User: The target is a YafO family toxin from a Proteus type II toxin-antitoxin system: MTQISIHPDIEYKTIANEYAHLLKLWKEDNILSNYLGSNGRWENNAKLCQSLISKIHIRMPLEPGWNKKIPQIQRKSNHYLVCCQHWLYPNRYQIIAIMSPNAHEIAKTSFLAVLEKRAEEFQNNF

The starting minibinder is: MEPTPFERRQLERLLRSRKALKRRIERFRERRRRGDSSITASDEENYREAEEVYREYRRAAARGPDAALLFLLEKLRAARARFLR

Predicted complex (target, then binder):
């Protein structure tokens, strides 16, 4: 049912599949890994929000995961798993970037235009 | 109502992409006709979804180009609503 793809030019290719598996468990079975945190929808960036792009706070593989008692909305980090939902096929998602380290700084750069381009490629592939 | 400038750009891209959707549907039908053993259950599901969308689009387009645009705009707005929920 839920399909997770990975953009071919993604950073951190070696761990991207691990996050795709975690994302699938969450979206399909509602099983939240302690490596997945707060889910932002870029509400203050209209271009990204309108392209259905999420930033999900993550822990990196060598870091300890969040304590399971911490609610997802409170799990913040400086590493983002960036994904977008397909506009036409709502069970299809693509991981389009892993922003690490210093995701907050990267989010202030022209890398956001890269996110827009990657999301557009995914949204137009139907 | 009236599409926003962003929605207009997205609609224009989607209109240009409709030929690609038709070609993908036709290529998949040919693979099935040939008995291509590499077809997976996921491929079949993707085909069913694409064919349904294309069929709905064609019904709207038969009513005229404005109806086709409204169909796409409604799909785009529904996707945004789902995303923001």
């Amino acid at each position: 049912m839920t399909q997770i793809s990975i953009h071919p030019d993604i950073e951190y290719k070696t761990i991207a599949n691990e996050y795709a598996h975690l994302l699938k468990l969450w979206k399909e079975d509602n099983i939240l890994s302690n490596y997945l945190g707060s889910n932002g929808r870029w509400e203050n960036n209209a271009k990204l929000c309108q392209s259905l792009i999420s930033k999900i706070h993550i822990r990196m593989p060598l870091e300890p995961g969040w304590n399971k008692k911490i609610p997802q909305i409170q799990r913040k980090s400086n590493h983002y798993l960036v994904c977008c939902q397909h506009w036409l096929y709502p069970n299809r998602y693509q991981i389009i970037a892993i922003m690490s380290p210093n995701a907050h700084e990267i989010a202030k750069t022209s890398f956001l235009a890269v996110l827009e381009k990657r999301a557009e490629e995914f949204q137009n592939n139907f | 109502m009236e599409p926003t400038p962003f929605e207009r750009r997205q609609l224009e891209r989607l209109l240009r992409s409709r030929k690609a959707l038709k070609r993908r549907i036709e290529r998949f039908r040919e693979r099935r006709r040939r008995g291509d053993s590499s077809i997976t259950a996921s491929d079949e599901e993707n085909y069913r979804e694409a064919e349904e969308v294309y069929r709905e689009y064609r019904r709207a387009a038969a009513r005229g180009p404005d109806a086709a645009l409204l169909f796409l705009l409604e799909k785009l707005r529904a996707a945004r609503a789902r995303f923001l929920r």

Where do they meet?

Model: The binder's three helices cover the target's W87–R92 loop, its C-terminal F126, and a patch around R41, Q50 and L52. Every structure here is computed, and every gain, loss or tie is an estimate, not a measurement. Each mutant is built on and compared with the incumbent, the best design so far, and its mutations carry forward only after a predicted gain.

User: What do L72I and A79L do?

Model: Both sit on helix 3, where A79 rests against target W87 and L72 grazes it. The result is a large predicted loss, with no reliable binding pose. Leucine may need more room than W87 allows at position 79, though L72I could contribute.

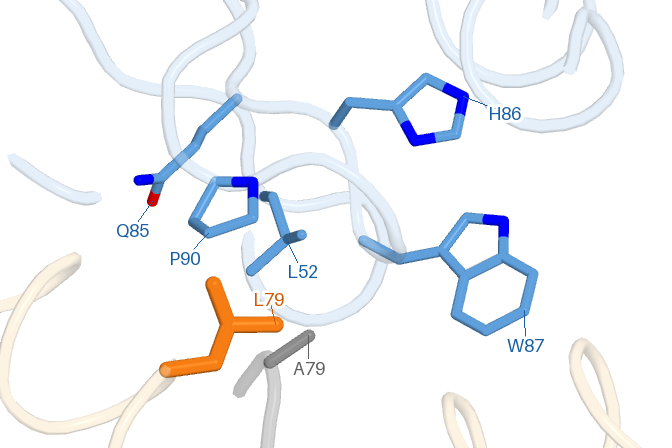
Binder mutation A79L near target Q85, W87 and P90, with the old side chain gray, the new one orange and target residues blue. Only one of the repeated predictions is pictured each time, with dashes for its possible hydrogen bonds; a bond that most other predictions lack is treated as absent in the text.

User: What about A50V with L84G?

Model: A50 on helix 2 brushes target Y89, and L84 on helix 3 skims target R41 and C49. By the model, this mutant is less likely to bind. Its placement is uncertain, so contacts offer no explanation, but both new residues generally favor helices less.

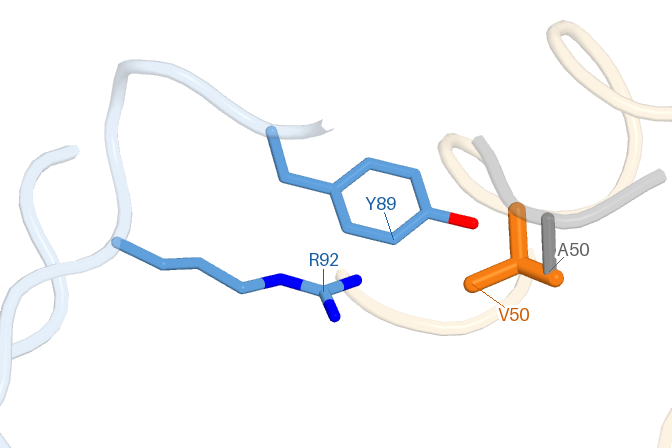
A50V beside target Y89 and R92.

User: And N46E with A79I?

Model: N46 on helix 2 hydrogen-bonds to target Q3 and R92, while A79 meets target W87. The predicted loss is large, and no dependable complex emerges. Longer glutamate may misalign those bonds, or branched isoleucine may crowd the tryptophan.

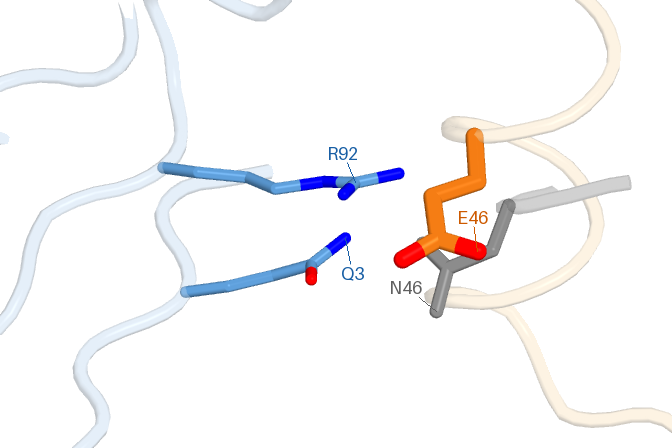
N46E with target Q3 and R92.

User: How do L14Q and N46D fare?

Model: L14 on helix 1 lies against target W87 and F126, and N46 links target Q3 and R92. Changing both brings a predicted loss and leaves the pose unresolved. Polar glutamine probably suits the aromatic rings poorly, while aspartate lacks asparagine's side-chain hydrogen-bond donor.

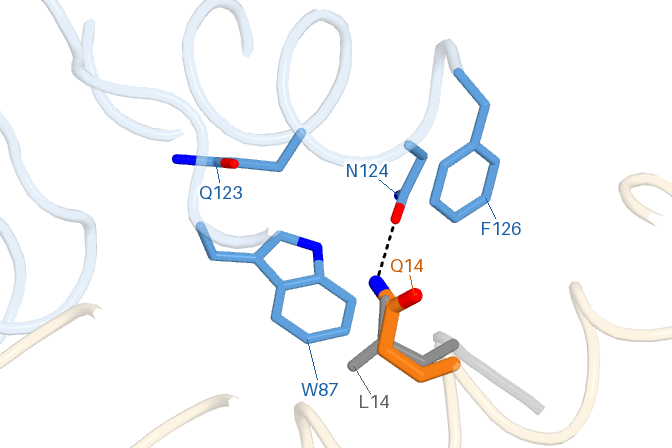
L14Q near target W87, N124 and F126.

User: What happens with F6Y and R85Q?

Model: F6 on helix 1 touches target Q50, and the terminal R85 hydrogen-bonds through its backbone to target R41. A predicted gain makes this mutant the incumbent. Y6 contacts target K47 and Q50 and hydrogen-bonds to the K47 backbone, while Q85 only grazes R41. Tyrosine's hydroxyl plausibly adds an anchor while the ring keeps its packing, though the two mutations are not separated.

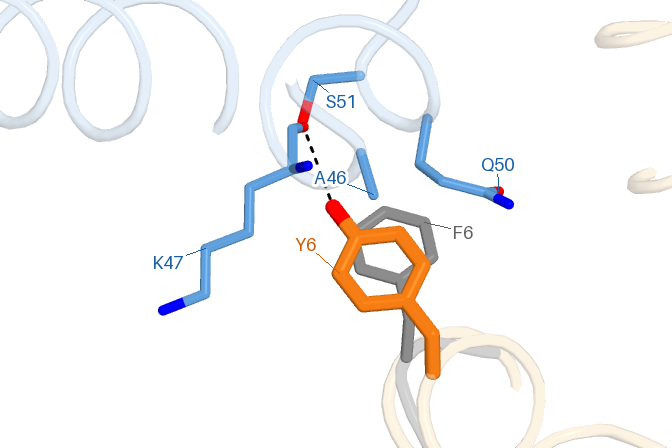
F6Y among target A46, K47, Q50 and S51.

User: And E49F with A79W?

Model: E49 on helix 2 leans on target Y89 and forms a salt bridge with target R92; A79 faces target W87. The model finds binding far less likely and settles on no pose. Tryptophan may be too bulky for position 79, and phenylalanine at 49 could add to the crowding.

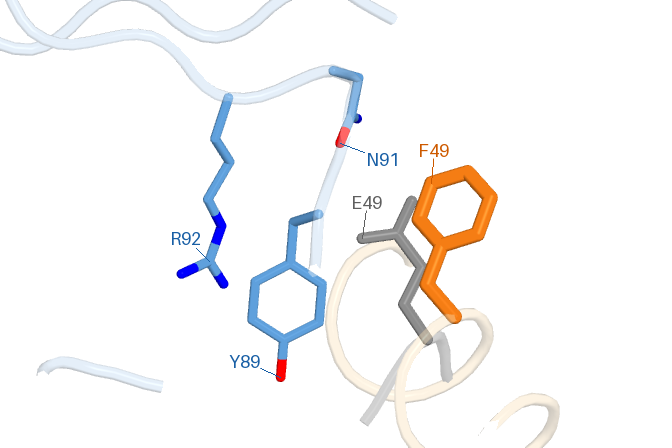
E49F near target Y89, N91 and R92.

User: What about K75Y and A79G?

Model: Both helix 3 residues press against target W87. Replacing them gives a large predicted loss, without a trustworthy pose. Glycine cannot crowd the ring, but it removes a packing methyl group and may loosen the helix. Tyrosine at 75 could also be responsible.

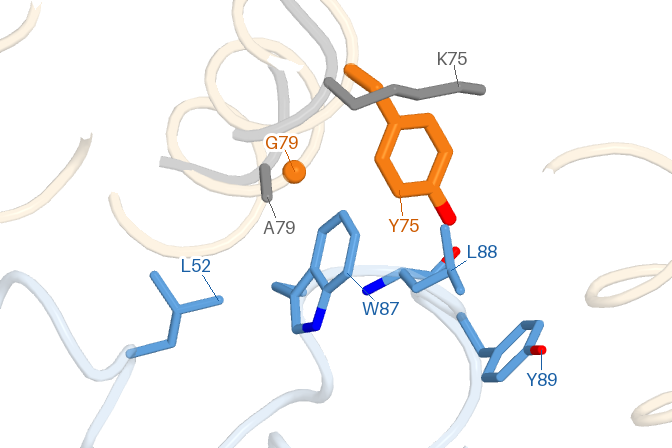
K75Y and A79G, overlaid on the earlier design's pose, near target W87, L88 and Y89.

User: How does R24M with A50V compare?

Model: R24 on helix 1 contacts target F126 and hydrogen-bonds to its backbone and to target N125; A50 lightly touches target Y89. This is a predicted loss. M24 keeps the F126 contact, V50 packs against Y89, and binder L84 reaches target R41. That added packing may not repay the hydrogen bonds lost with arginine.

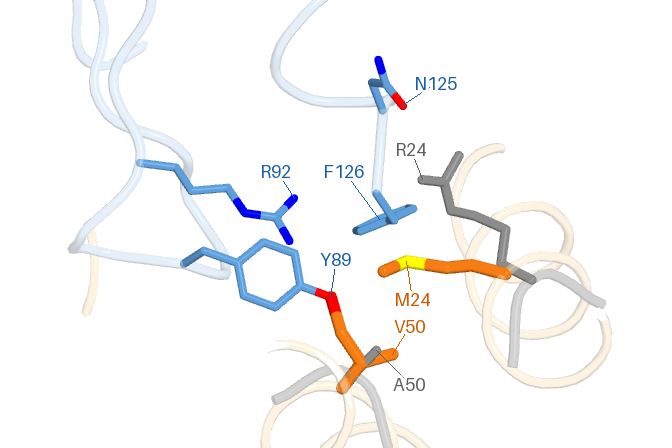
R24M and A50V with target Y89, N125 and F126.

User: What do L21A and R82M do?

Model: L21 on helix 1 touches target F126. R82 on helix 3 hydrogen-bonds to the target's W87 backbone and rests on its P90. The mutant is more likely to bind, by the model, and becomes the incumbent. A21 still touches F126, but M82 has no lasting contact. Binder Y6 gains a hydrogen bond to target S51 and binder L14 reaches target L88 and N124, while some other helix 1 contacts disappear. The binder may be settling differently, since the mutated residues' own contacts do not explain the gain.

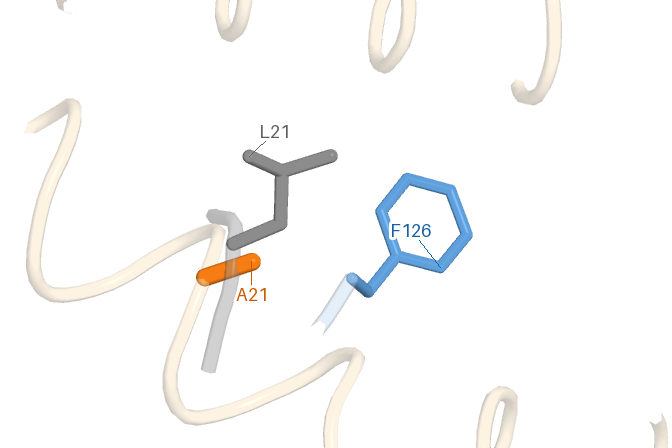
L21A beside target F126, with the old binder overlaid on the new pose.

User: And R24A, L72I and F83Y together?

Model: R24 hydrogen-bonds to the target's F126 backbone, L72 skims target L88, and F83 on helix 3 nestles against target R41, L52 and I53. Together the mutations give a predicted loss. Y83 adds hydrogen bonds to the target's W42 and I53 backbones, but A24 loses contact, I72 only brushes target W87, and the recent Y6 and L14 contacts vanish. Losing arginine's reach may outweigh anything tyrosine adds.

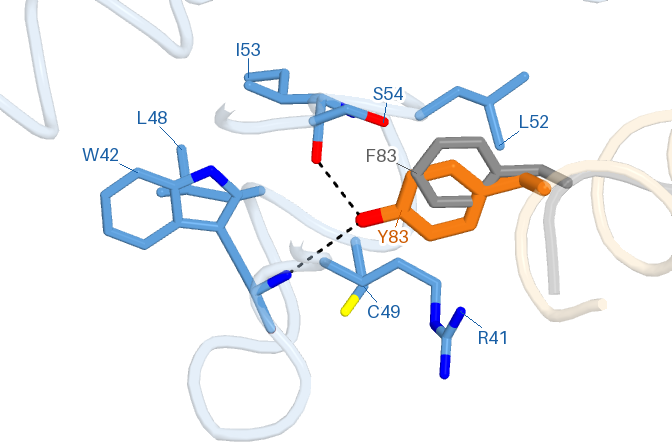
F83Y among target R41, W42, L52 and I53.

User: What about R9P, R13G and F83I?

Model: R9 and R13 on helix 1 form salt bridges with target E120, and F83 covers target R41, L52 and I53. Modelled binding becomes far less likely, with no credible pose. Proline and glycine remove the positive charges and probably destabilize the helix, while isoleucine may cover less surface than the ring.

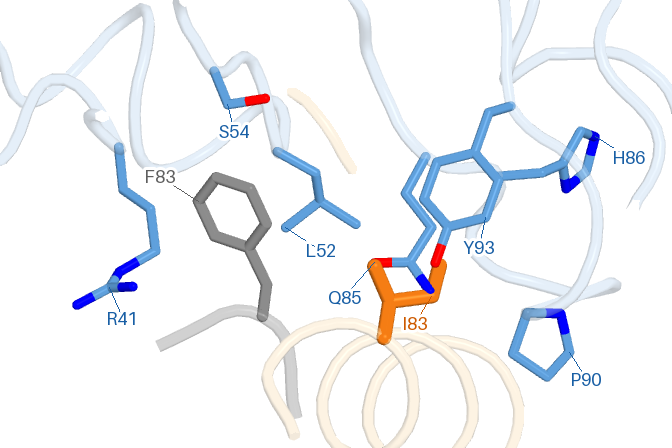
F83I, overlaid on the earlier design's pose, near target R41, L52 and Q85.

User: How do S42A, E49I and M82R fare?

Model: S42 on helix 2 and M82 have no stable target contacts. E49 touches target Y89, hydrogen-bonds to N91 and pairs with R92. The outcome is a predicted gain, so all three carry forward. A42 meets target M1 and Q3, I49 lies against target L88 and Y89, and R82 regains its bond to the target's W87 backbone. Binder N46 and A50 also close onto Y89. Nonpolar packing may suit this loop better than the salt bridge, though no mutation is isolated.

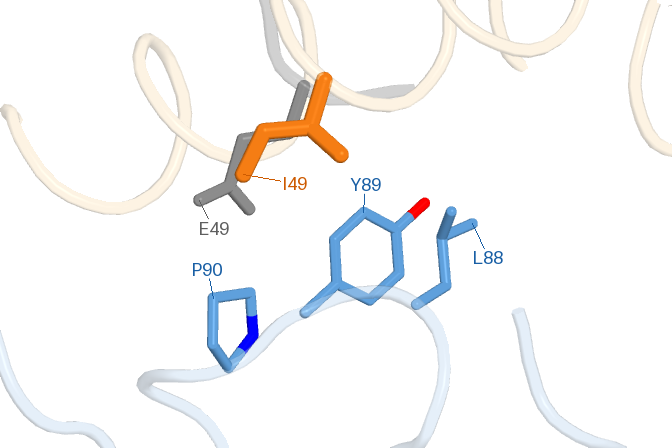
E49I near target L88, Y89 and P90, with the old binder overlaid on the new pose.

User: What happens with R13Y and R80Y?

Model: R13 pairs with target E120, and R80 on helix 3 lies along target Q50 and L52. Predicted binding is essentially unchanged, so the incumbent stays. Y13 contacts target N124 and F126 and hydrogen-bonds to the N124 backbone, while Y80 extends to target C49. The new contacts may roughly offset the lost salt bridge.

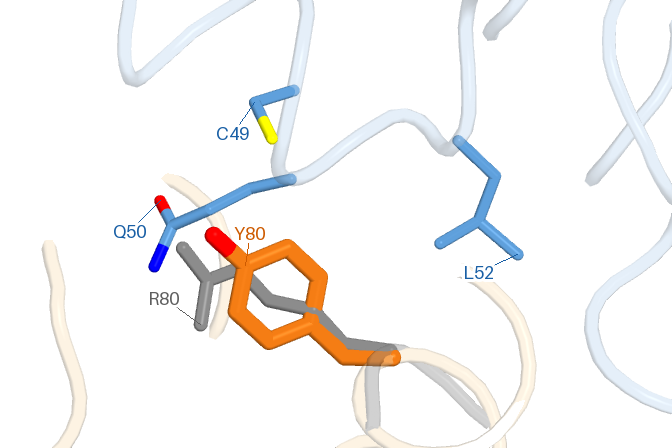
R80Y beside target C49, Q50 and L52.

User: And N46W with F83W?

Model: N46 hydrogen-bonds to target Q3 and touches Y89; F83 sits against target R41, L52 and I53. A large predicted loss follows. W46 hydrogen-bonds to Y89 instead of Q3, and W83 spreads onto target S54 and Q85. However, binder R82 loses its bond to target W87, and binder L84 leaves R41. The bigger rings may displace their neighbors.

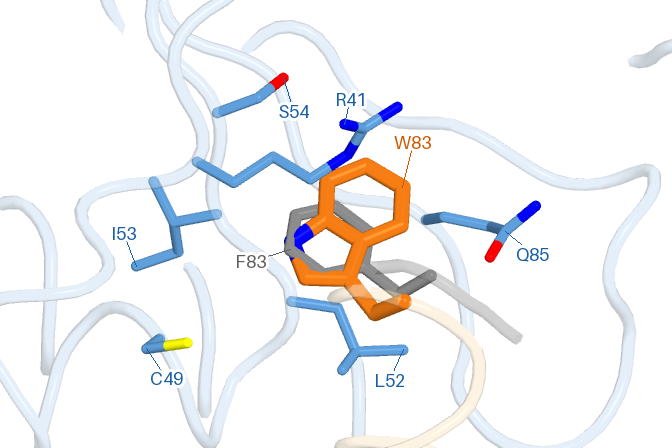
F83W among target R41, L52, I53, S54 and Q85.

User: What about A42L and N46G?

Model: A42 touches target M1 and Q3, while N46 spans target Q3 and Y89. By the model, this mutant is much less likely to bind. L42 keeps the same partners, but G46 bonds only to Y89, through its own backbone, and binder A50 loses that ring. Removing the Q3 bond and loosening helix 2 are plausible causes, though leucine's bulk may matter too.

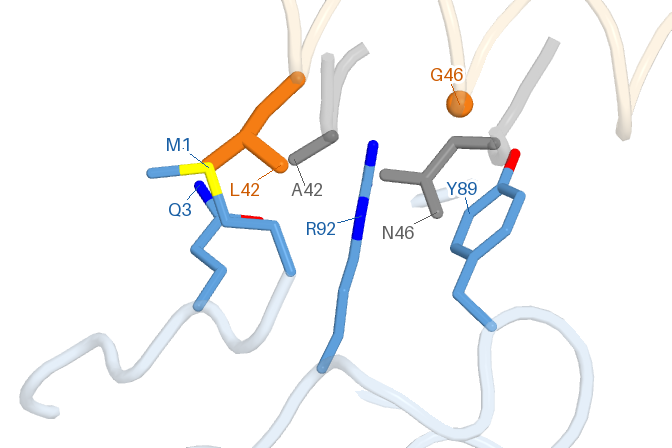
A42L and N46G with target M1, Q3 and Y89.

User: What do A21L and E45Q do?

Model: A21 now has no persistent contact, and E45 on helix 2 hydrogen-bonds to target N91 and the M1 backbone. The pair yields a predicted gain and a new incumbent. L21 reaches target F126, Q45 only grazes M1 and N91, and binder Q10 bonds to the target's Q50 backbone. Binder L14 and L76 lose target F126 and W87, respectively. Leucine's reach may help, but L21A also belongs to a predicted gain, so the cause is unclear.

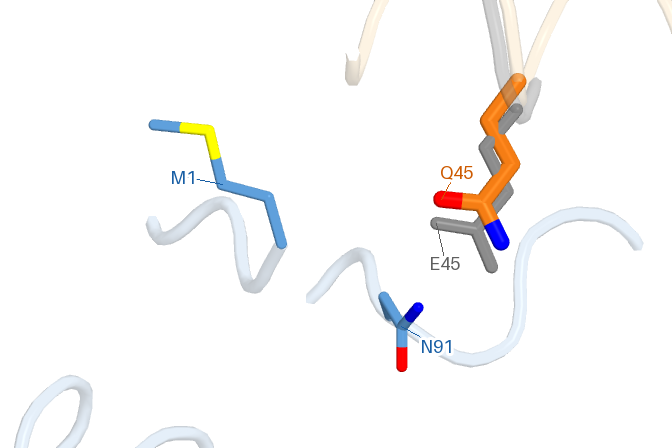
E45Q beside target M1 and N91.

User: How does I49T with L84H compare?

Model: I49 contacts target L88 and Y89, and L84 rests on target R41. The model predicts a loss. T49 keeps only L88, H84 stays on R41, and binder R82 leaves target P90. Smaller, polar threonine probably covers the hydrophobic loop less well, although histidine may contribute.

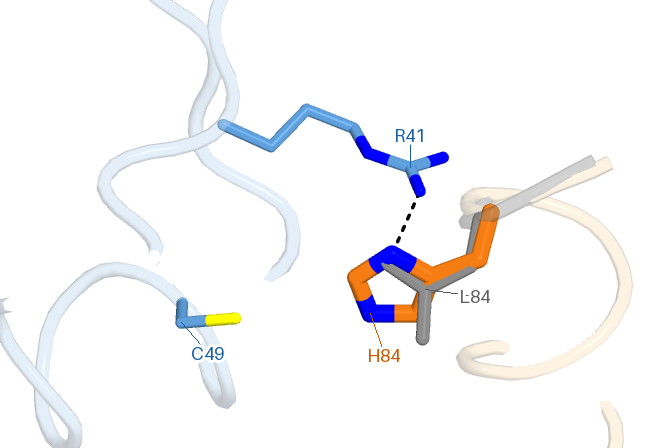
L84H near target R41 and C49.

User: Which design is best overall?

Model: The incumbent after A21L and E45Q, a large predicted gain over the start. It carries F6Y, S42A, E45Q, E49I and R85Q, with L21 and R82 restored, and its interface is modelled with confidence.

Its sequence is: MEPTPYERRQLERLLRSRKALKRRIERFRERRRRGDSSITAADEQNYRIAEEVYREYRRAAARGPDAALLFLLEKLRAARARFLQ

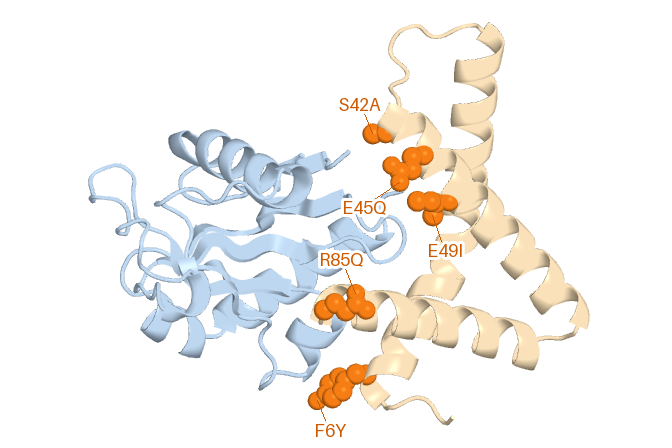
The whole final complex, with the target pale blue, the binder pale orange and side chains that differ from the start as orange spheres.

User: What does this target want from a binder?

Model: The predictions favor closely fitted nonpolar side chains edged with hydrogen bonds, though the mutations come in groups, so each preference is an inference.

On helix 1, that means tyrosine at 6 beside target K47 and Q50, leucine at 14 against target W87, and arginine at 24 reaching the target's F126 backbone. Position 13 appears to accept arginine or tyrosine, and 21 leucine or alanine. On helix 2, it means a small residue at 42, asparagine at 46 bonding to target Q3, and isoleucine at 49 against target L88 and Y89. On helix 3, it means alanine at 79 against target W87 and phenylalanine at 83 on target R41, L52 and I53.

The predictions discourage resizing positions 79 or 83, replacing N46 or R24, making 14 or 49 polar, and putting glycine or proline into the helices. Added contacts alone do not ensure a predicted gain, especially when existing anchors are lost.